Study guide: a minibinder on an 8-oxo-dGTP diphosphatase

The target is an 8-oxo-dGTP diphosphatase from Spirochaetota, a member of an enzyme family that clears oxidized nucleotides. Every structure and outcome below is a computer prediction; no binding has been measured in a laboratory.

Target sequence: MSSRISVAGVAHRGNNILVMRRLPGGSVGGLWEFPGGKAEKGERPREALIREWKEETGLEIAVGDEIARGEFHHKGVPITLIAFNVELSSTDSDPDLREHDAFQWVNPRQLSRLALVDSDRIVADVISRESA
Starting binder, 73 residues: DDDTVNVRFRSRRGGREYAVVLPSLADLDDPDAPIRVYLVEGGTPREADFSPEELREIRRELREILREALRPR

Predicted complex (target, then binder):
């Protein structure tokens, strides 16, 4: 099993959802995403999400249910994206800007119009479908 | 308020981090519109005085951020 695993977390603050814009550069620089990253060898997806979220945002999270899953390719390598709901330790906490240069809390209508990383579009579609 | 825009960003020019609240996207183009800008230090927004020049730069960067994010296909 050589499939690569990438994880993403969807944090809610009321009806709003956290998205962060990646720093310029790379193939996805300047696009918005749900925070997350690649699982390391031997690492379970939920453990990877906790580690990546802390590294990127400085926030502690509890990982909830899986809400979406999809496959995409990066430089010819197949990657499985797994998205989870996450709960922040404090409802008033905002992320640090470390590997990102902007964040916002957006409602599902705003989310459907964002310039998201393509793989995250699957996640955004699920969220939009669940909203009125 | 569903139309309120709340964004945090780090300026590419000066490296300062801002928290911005606007009632709507249309307010970016109105220099008299009531936007609130806070300086973020140590992750905490605080009130600060901004020169007219700095406010113009903040609005310019914010327009780029939000228009690229919300542009229709």
């Amino acid at each position: 099993m050589s499939s690569r695993i990438s994880v993403a977390g969807v944090a809610h603050r009321g009806n709003n959802i956290l998205v962060m814009r990646r720093l310029p550069g790379g193939s996805v620089g300047g696009l918005w995403e749900f925070p997350g990253g690649k699982a390391e060898k031997g690492e379970r997806p939920r453990e990877a999400l906790i580690r990546e979220w802390k590294e990127e945002t400085g926030l502690e999270i509890a990982v909830g249910d899986e809400i979406a899953r999809g496959e995409f390719h990066h430089k010819g390598v197949p990657i499985t994206l797994i998205a989870f709901n996450v709960e922040l330790s404090s409802t008033d906490s905002d992320p640090d800007l470390r590997e990102h240069d902007a964040f916002q809390w957006v409602n599902p209508r705003q989310l459907s119009r964002l310039a998201l990383v393509d793989s995250d579009r699957i996640v955004a579609d699920v969220i939009s479908r669940e909203s009125a | 308020d569903d139309d309120t825009v709340n964004v945090r960003f780090r300026s590419r020019r000066g490296g300062r981090e801002y928290a911005v609240v606007l009632p709507s996207l249309a307010d970016l183009d109105d220099p008299d519109a009531p936007i609130r800008v806070y300086l973020v230090e140590g992750g905490t927004p605080r009130e600060a005085d901004f020169s007219p020049e700095e406010l113009r730069e903040i609005r310019r960067e914010l327009r780029e951020i939000l228009r690229e994010a919300l542009r229709p296909r």

The starting design sets its first strand beside a target strand, with backbone hydrogen bonds from binder Arg8 to target Phe103 and from binder Arg10 to target Asp101. Arg8 also forms a salt bridge with target Asp94, Arg10 uses its side chain to hydrogen-bond the backbone of target Leu97, and Phe9 rests on target Ala102. In the loop that follows, Arg12 pairs with target Asp101 and lies against target Pro24, although target Arg21, of like charge, is close. Glu17 on strand 2 touches target Leu97. Near the binder's end, Ile65 on helix 2 covers target Arg21 and Trp32, while Ala69, in the closing loop, meets target Trp32 and shares a backbone hydrogen bond with target Ala115. At each step, the mutations are made in the best design so far, called the parent sequence.

Step 1. What happens with leucine 66 to isoleucine, on helix 2 of the binder?
Result: The mutation is disfavored by the calculation, and the parent sequence stays. Leu66 makes only slight contact with target Gln104, and the model gives no reliable placement for Ile66. The two side chains match in size and greasiness, so the contacts do not explain the drop.

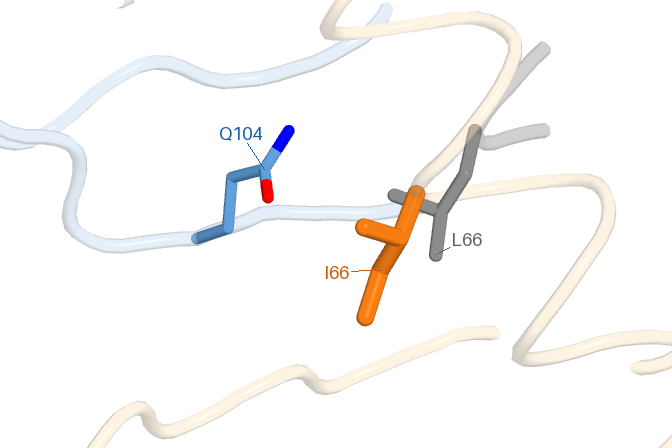
Close-up of leucine 66 to isoleucine, with the old side chain gray, the new one orange and target Gln104 blue. Here and below, any dashes link polar atoms that lie close in one sampled model; only those that persist from model to model count as bonds in the text.

Step 2. What do three mutations do together: aspartate 2 to tyrosine in the leading loop, phenylalanine 9 to arginine on strand 1, and alanine 69 to valine in the closing loop?
Result: The trio scores below the parent sequence, which is kept. Before the change, Asp2 grazes target Asn107, Phe9 covers target Ala102, and Ala69 sits against target Trp32. The new contacts cannot be read with confidence. Putting a charge in place of an aromatic ring at position 9 may hurt, but the three effects cannot be separated.

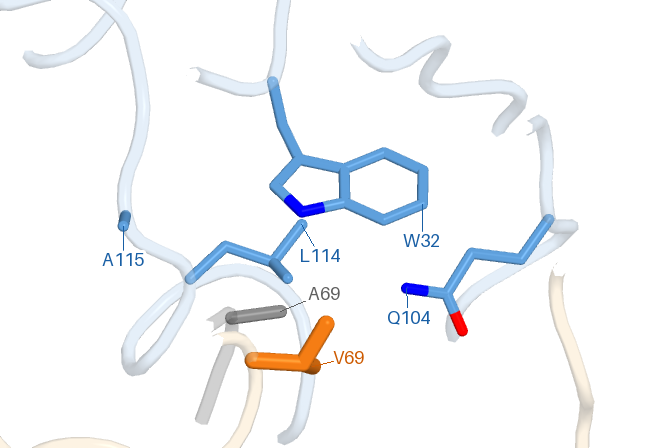
Close-up of alanine 69 to valine, the variant laid onto the earlier design's pose, with target Trp32, Gln104, Leu114 and Ala115.

Step 3. Does arginine 12 to glutamate, in the loop after strand 1, help or hurt?
Result: Predicted affinity falls, so Arg12 remains. In the parent sequence it forms a salt bridge with target Asp101 and touches target Pro24, despite nearby target Arg21. The model is unsure how the variant sits. A likely reason for the loss is that glutamate, being negative, cannot pair with Asp101.

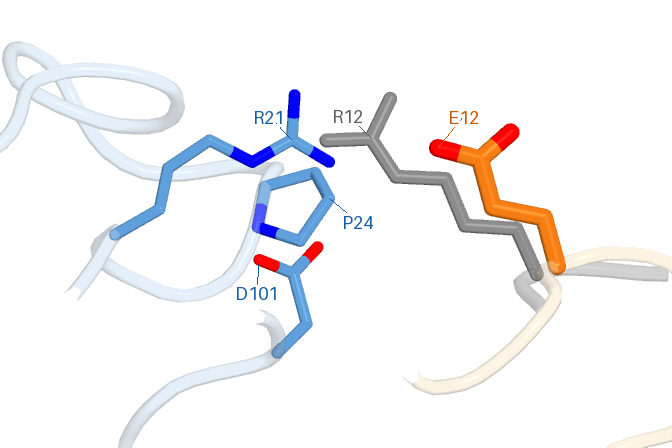
Close-up of arginine 12 to glutamate, with target Arg21, Pro24 and Asp101.

Step 4. How does the design respond to arginine 10 to tyrosine on strand 1, arginine 12 to lysine in the next loop, and glutamate 17 to alanine on strand 2?
Result: This set is disfavored by the calculation and is not carried forward. Arg10 and Glu17 both touch target Leu97 in the parent sequence, and Arg10 also hydrogen-bonds that residue's backbone; Arg12 pairs with target Asp101. No dependable pose shows what replaces these contacts. Lysine keeps the charge at position 12, so the loss may lie elsewhere, but this step cannot say where.

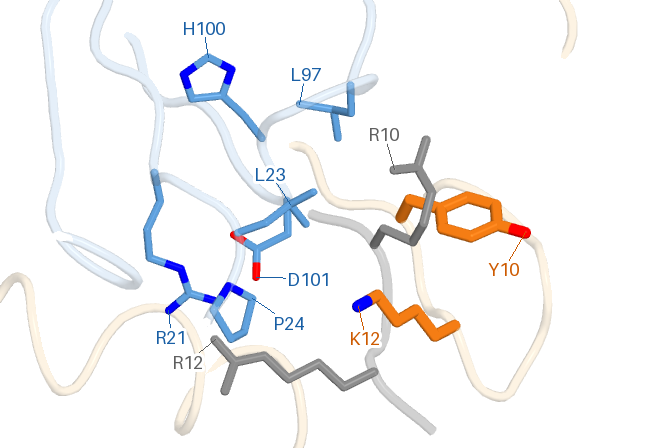
Close-up of arginine 10 to tyrosine and arginine 12 to lysine, with target Arg21, Leu23, Pro24, Leu97, His100 and Asp101.

Step 5. What if arginine 10 to tyrosine is instead joined by glutamate 17 to phenylalanine and, on helix 2, isoleucine 65 to leucine?
Result: The variant ranks lower than the parent sequence, which again stands. Two of the changed residues, Arg10 and Glu17, meet target Leu97, while Ile65 covers target Arg21 and Trp32. The variant's own contacts remain uncertain. More greasy or aromatic surface does not rescue this combination, and no single mutation can be blamed.

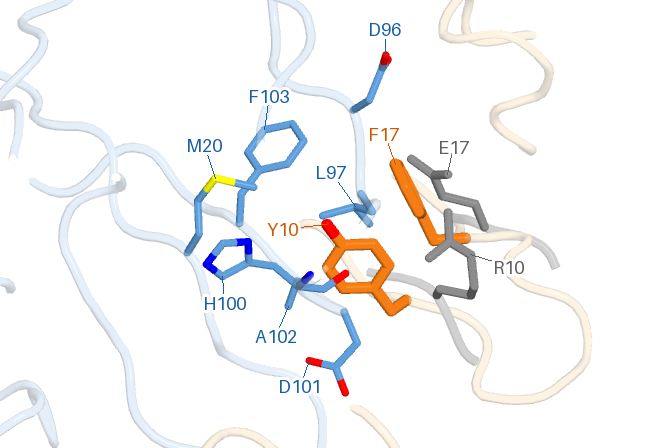
Close-up of arginine 10 to tyrosine and glutamate 17 to phenylalanine, the variant laid onto the earlier design's pose, with target Met20, Asp96, Leu97, His100, Asp101, Ala102 and Phe103.

Step 6. Can strand 1 do with a smaller side chain, through valine 7 to alanine?
Result: Not according to the prediction, which puts the variant below the parent sequence; Val7 is retained. That valine has only light contact with target Phe103 and Gln104, and the model does not settle on a position for the variant. Alanine offers less greasy surface, which may contribute to the loss.

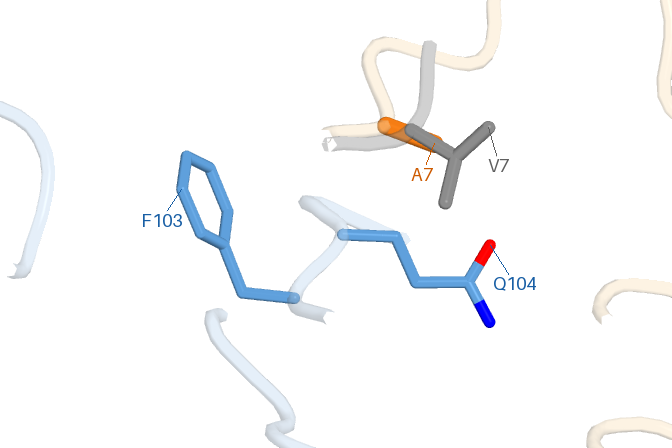
Close-up of valine 7 to alanine, with target Phe103 and Gln104.

Step 7. What follows from aspartate 2 to glutamate, arginine 8 to tyrosine and alanine 69 to phenylalanine, made together?
Result: Predicted affinity drops, and the parent sequence is unchanged. Asp2 brushes target Asn107, Arg8 has its salt bridge with target Asp94, and Ala69 lies against target Trp32. How the new residues sit is not clear from the model. Tyrosine lacks the positive charge that pairs with Asp94, a plausible cost, though its share is unknown here.

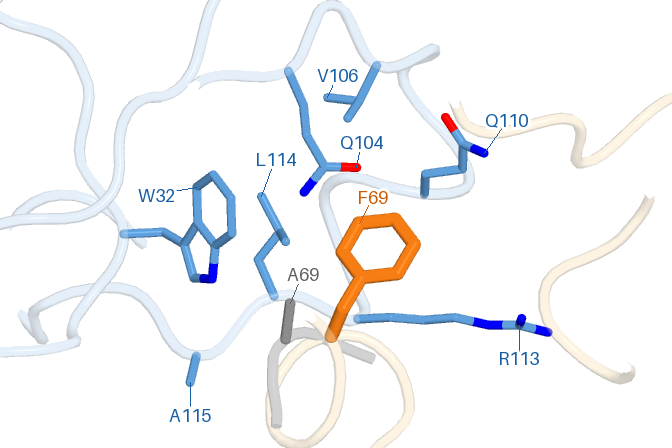
Close-up of alanine 69 to phenylalanine, with target Trp32, Gln104, Val106, Gln110, Arg113, Leu114 and Ala115.

Step 8. On strand 1, what does arginine 10 to methionine do by itself?
Result: The calculation disfavors it, so Arg10 stays in the parent sequence. Arg10's side chain hydrogen-bonds the backbone of target Leu97 and also rests on that residue. The variant's placement is too uncertain to compare contact by contact. Methionine is greasy and cannot make that side-chain hydrogen bond, which probably accounts for some of the loss.

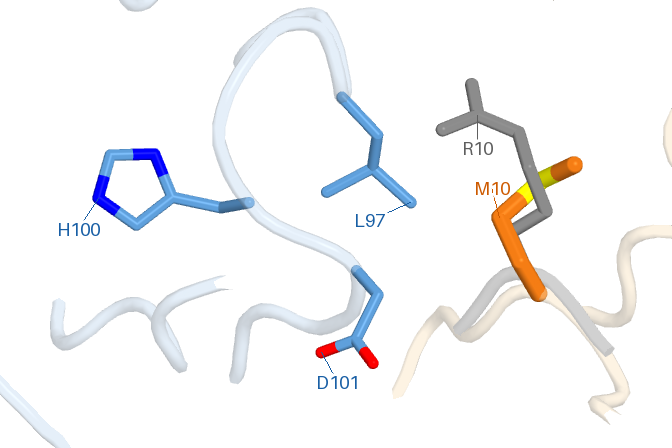
Close-up of arginine 10 to methionine, with target Leu97, His100 and Asp101.

Step 9. Is a smaller, branched side chain enough at position 9, with phenylalanine 9 to valine?
Result: The variant scores below the parent sequence, and Phe9 is kept. In the parent sequence this strand 1 residue covers target Ala102; for Val9 the model offers no trustworthy pose. Valine is smaller and has no aromatic ring, so it probably covers less of the target.

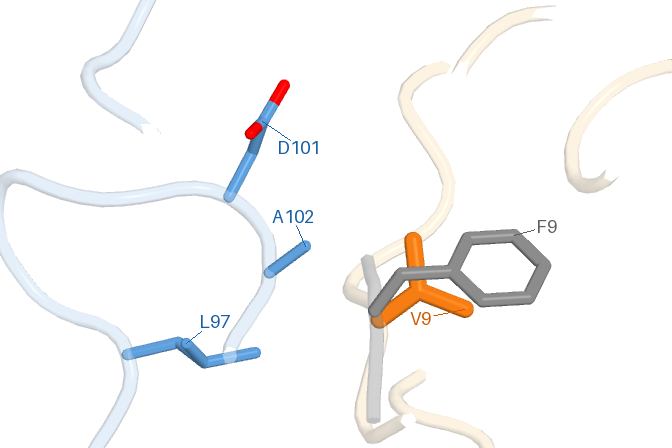
Close-up of phenylalanine 9 to valine, with target Leu97, Asp101 and Ala102.

Step 10. What does leucine 70 to tryptophan do in the binder's closing loop?
Result: Predicted affinity rises by a large margin, and the variant becomes the new parent sequence. Leu70 had little more than a glancing contact with target Arg113. Trp70 hydrogen-bonds target Gln104 and lies against target Gln104, Val106, Gln110, Arg113 and Leu114. Its large aromatic surface probably explains much of the gain.

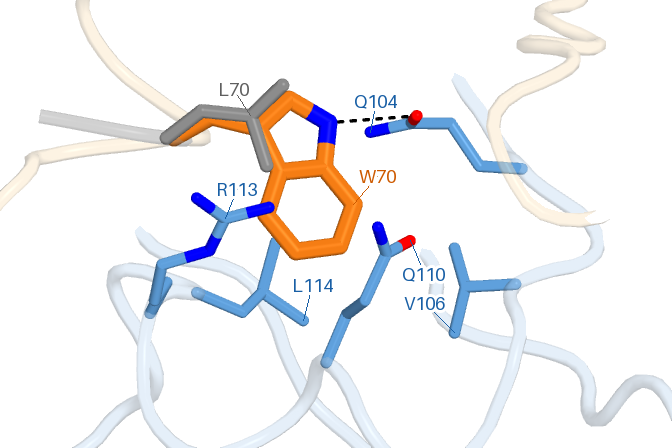
Close-up of leucine 70 to tryptophan, with target Gln104, Val106, Gln110, Arg113 and Leu114.

Step 11. With Trp70 in place, what does glutamate 68 to glycine do in the same loop?
Result: It is disfavored by the calculation, and the parent sequence keeps Glu68. The glutamate forms a salt bridge with target Arg21, whereas Gly68 has only a faint contact with target Ala115. Binder Arg12 also loses its salt bridge with target Asp101, and Trp70 its hydrogen bond to target Gln104. Losing the negative charge opposite Arg21 is the simplest explanation.

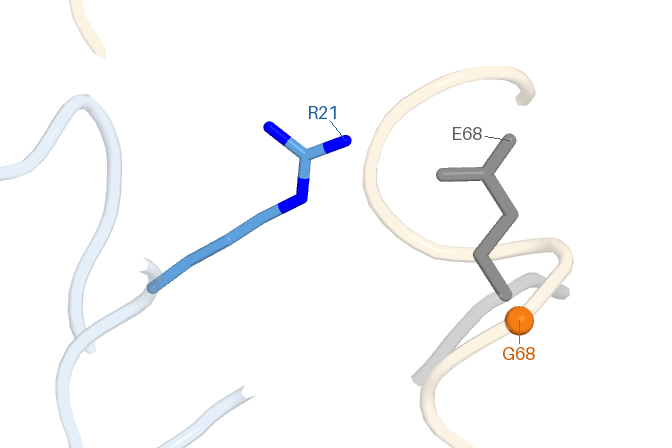
Close-up of glutamate 68 to glycine, with target Arg21.

Step 12. Can a charged residue serve on helix 2, with isoleucine 65 to lysine?
Result: The variant falls short of the parent sequence, so Ile65 remains. Ile65 covers target Arg21 and Trp32. Lys65 gains a salt bridge with target Asp101 but loses the contact with Trp32 and brings a like charge close to Arg21; Trp70's hydrogen bond to target Gln104 also goes. The new salt bridge apparently does not repay the lost greasy contact and added repulsion.

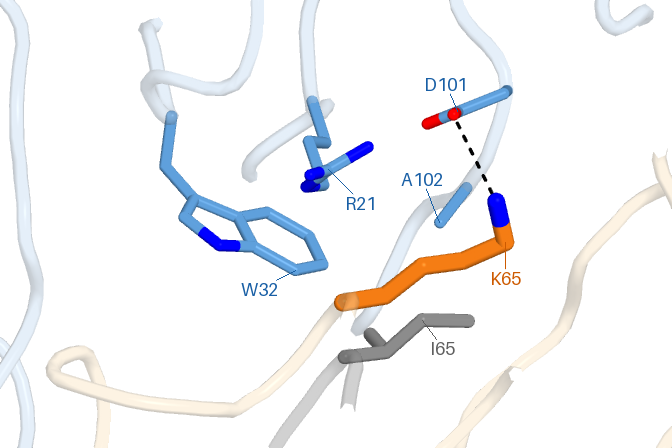
Close-up of isoleucine 65 to lysine, with target Arg21, Trp32, Asp101 and Ala102.

Step 13. What is the effect of alanine 69 to aspartate, beside Trp70?
Result: Predicted affinity falls heavily, and the parent sequence is retained. Ala69's contact with target Trp32 and its backbone hydrogen bond with target Ala115 disappear, leaving Asp69 with slight contacts to target Arg113 and Ala115. Trp70 also loses its hydrogen bond to target Gln104 and its contacts with Gln104 and Val106. A charge seems poorly suited to a spot beside Trp32.

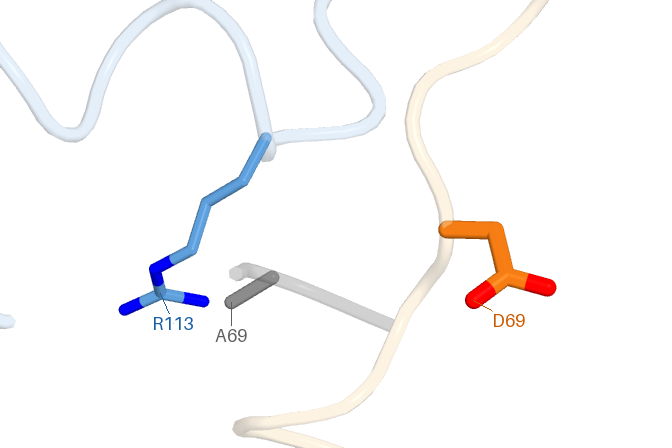
Close-up of alanine 69 to aspartate, the old binder laid onto the new pose, with target Arg113.

Step 14. Does glutamate 68 to alanine fare differently from the glycine tried there?
Result: No, this too ranks lower than the parent sequence, and Glu68 stays. The salt bridge with target Arg21 is lost, and Ala68 makes only marginal contact with target Ala115. Both neutral replacements at this position score worse, which supports a role for the negative charge.

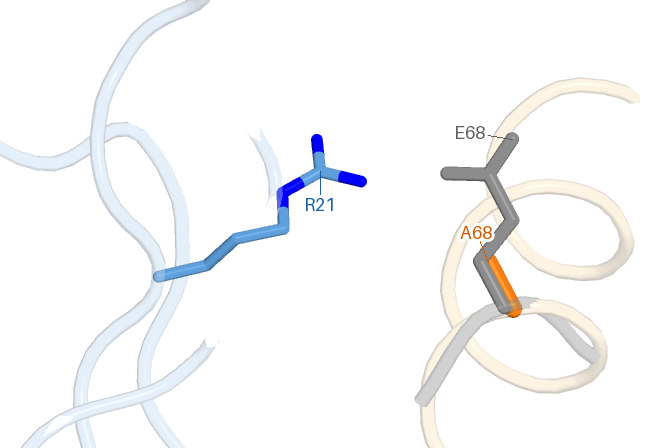
Close-up of glutamate 68 to alanine, with target Arg21.

Step 15. What does asparagine 6 to aspartate change at the start of strand 1?
Result: Almost nothing: the score is level with the parent sequence, which is left as it was. Asn6 lightly touches target Phe103, Gln104 and Trp105, while Asp6 shows a backbone hydrogen bond with Trp105. That extra bond brings no predicted gain, and the contacts do not say why.

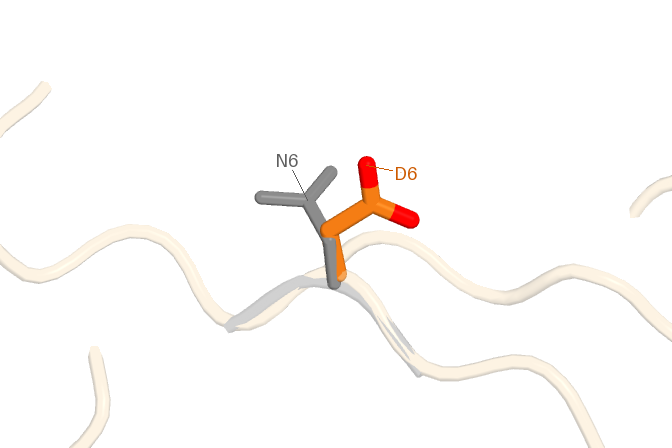
Close-up of asparagine 6 to aspartate, with no target residue close enough to be drawn.

Step 16. What happens when three aromatics arrive at once: arginine 8 to tyrosine, phenylalanine 9 to tyrosine and alanine 69 to tryptophan?
Result: The variant lands far below the parent sequence and is set aside. Arg8's salt bridge with target Asp94, Phe9's contact with target Ala102 and Ala69's with target Trp32 are the interactions at stake. The model cannot place the variant reliably. Loss of Arg8's charge and crowding at position 69 are both possible causes, and this step does not separate them.

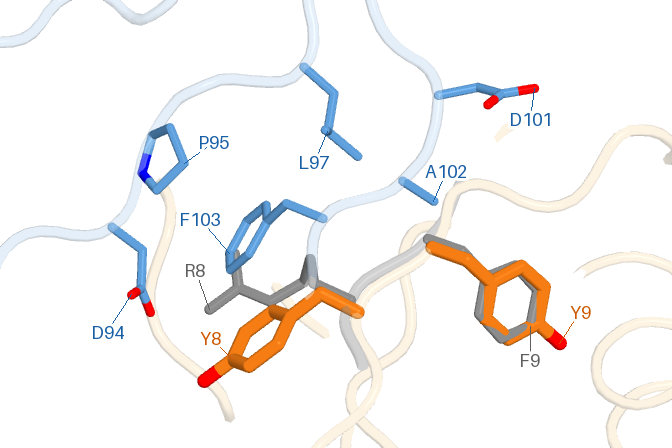
Close-up of arginine 8 to tyrosine and phenylalanine 9 to tyrosine, the variant laid onto the earlier design's pose, with target Asp94, Pro95, Leu97, Asp101, Ala102 and Phe103.

Step 17. What do phenylalanine 9 to tyrosine, aspartate 29 to histidine on helix 1, and tryptophan 70 to arginine do together?
Result: The combination is favored by the calculation and becomes the parent sequence. Tyr9 still covers target Ala102, position 29 has no steady target contact before or after, and Arg70 gives up all of Trp70's contacts. The binder shifts, however. Asp3 gains a salt bridge with target Arg109, and the backbones of Asp2 and Thr4 hydrogen-bond target Arg109 and Gln110. In exchange, the salt bridges from Arg12 to target Asp101 and from Glu68 to target Arg21 are lost. The new contacts at the leading loop may outweigh the losses, but the gain cannot be assigned to any one mutation.

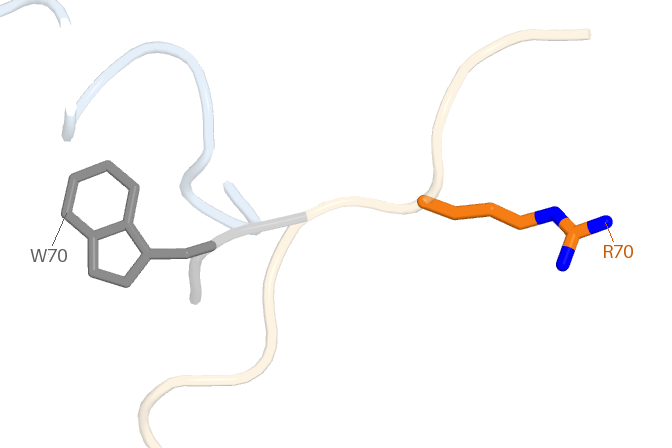
Close-up of tryptophan 70 to arginine, the old binder laid onto the new pose, with no target residue close enough to be drawn.

The best design overall is this last variant, predicted to bind far better than the starting design. It differs from the start at positions 9, 29 and 70.

Final binder: DDDTVNVRYRSRRGGREYAVVLPSLADLHDPDAPIRVYLVEGGTPREADFSPEELREIRRELREILREARRPR

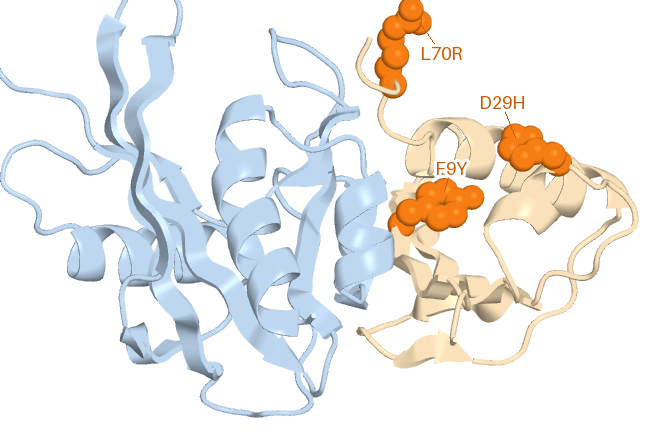
The whole final complex, target pale blue and binder pale orange, with the side chains that differ from the start as orange spheres.

What does this target want from a binder? The predictions favor a first strand that alternates charge and ring: arginine at 8 for target Asp94, an aromatic at 9 over target Ala102, and arginine at 10 for the backbone of target Leu97. Methionine at 10 and valine at 9 each score worse alone; the evidence against tyrosine at 8 comes only from combinations. Tyrosine at 9 appears in both a losing and a winning set, so its own effect is open.

Arginine suits position 12, where glutamate fails alone, yet its salt bridge with Asp101 is absent from the final design. Position 65 wants a greasy side chain against target Trp32, and lysine is best avoided. Position 68 wants glutamate, which pairs with target Arg21 at first and with target Arg113 in the final pose. Position 69 is best left as small, uncharged alanine: aspartate alone does serious harm, while larger residues lose only in company.

Position 70 has two answers. Tryptophan helps greatly in the earlier pose, yet arginine belongs to the better final set, where acidic residues in the leading loop reach target Arg109. The predictions therefore favor judging a contact together with the pose that supports it.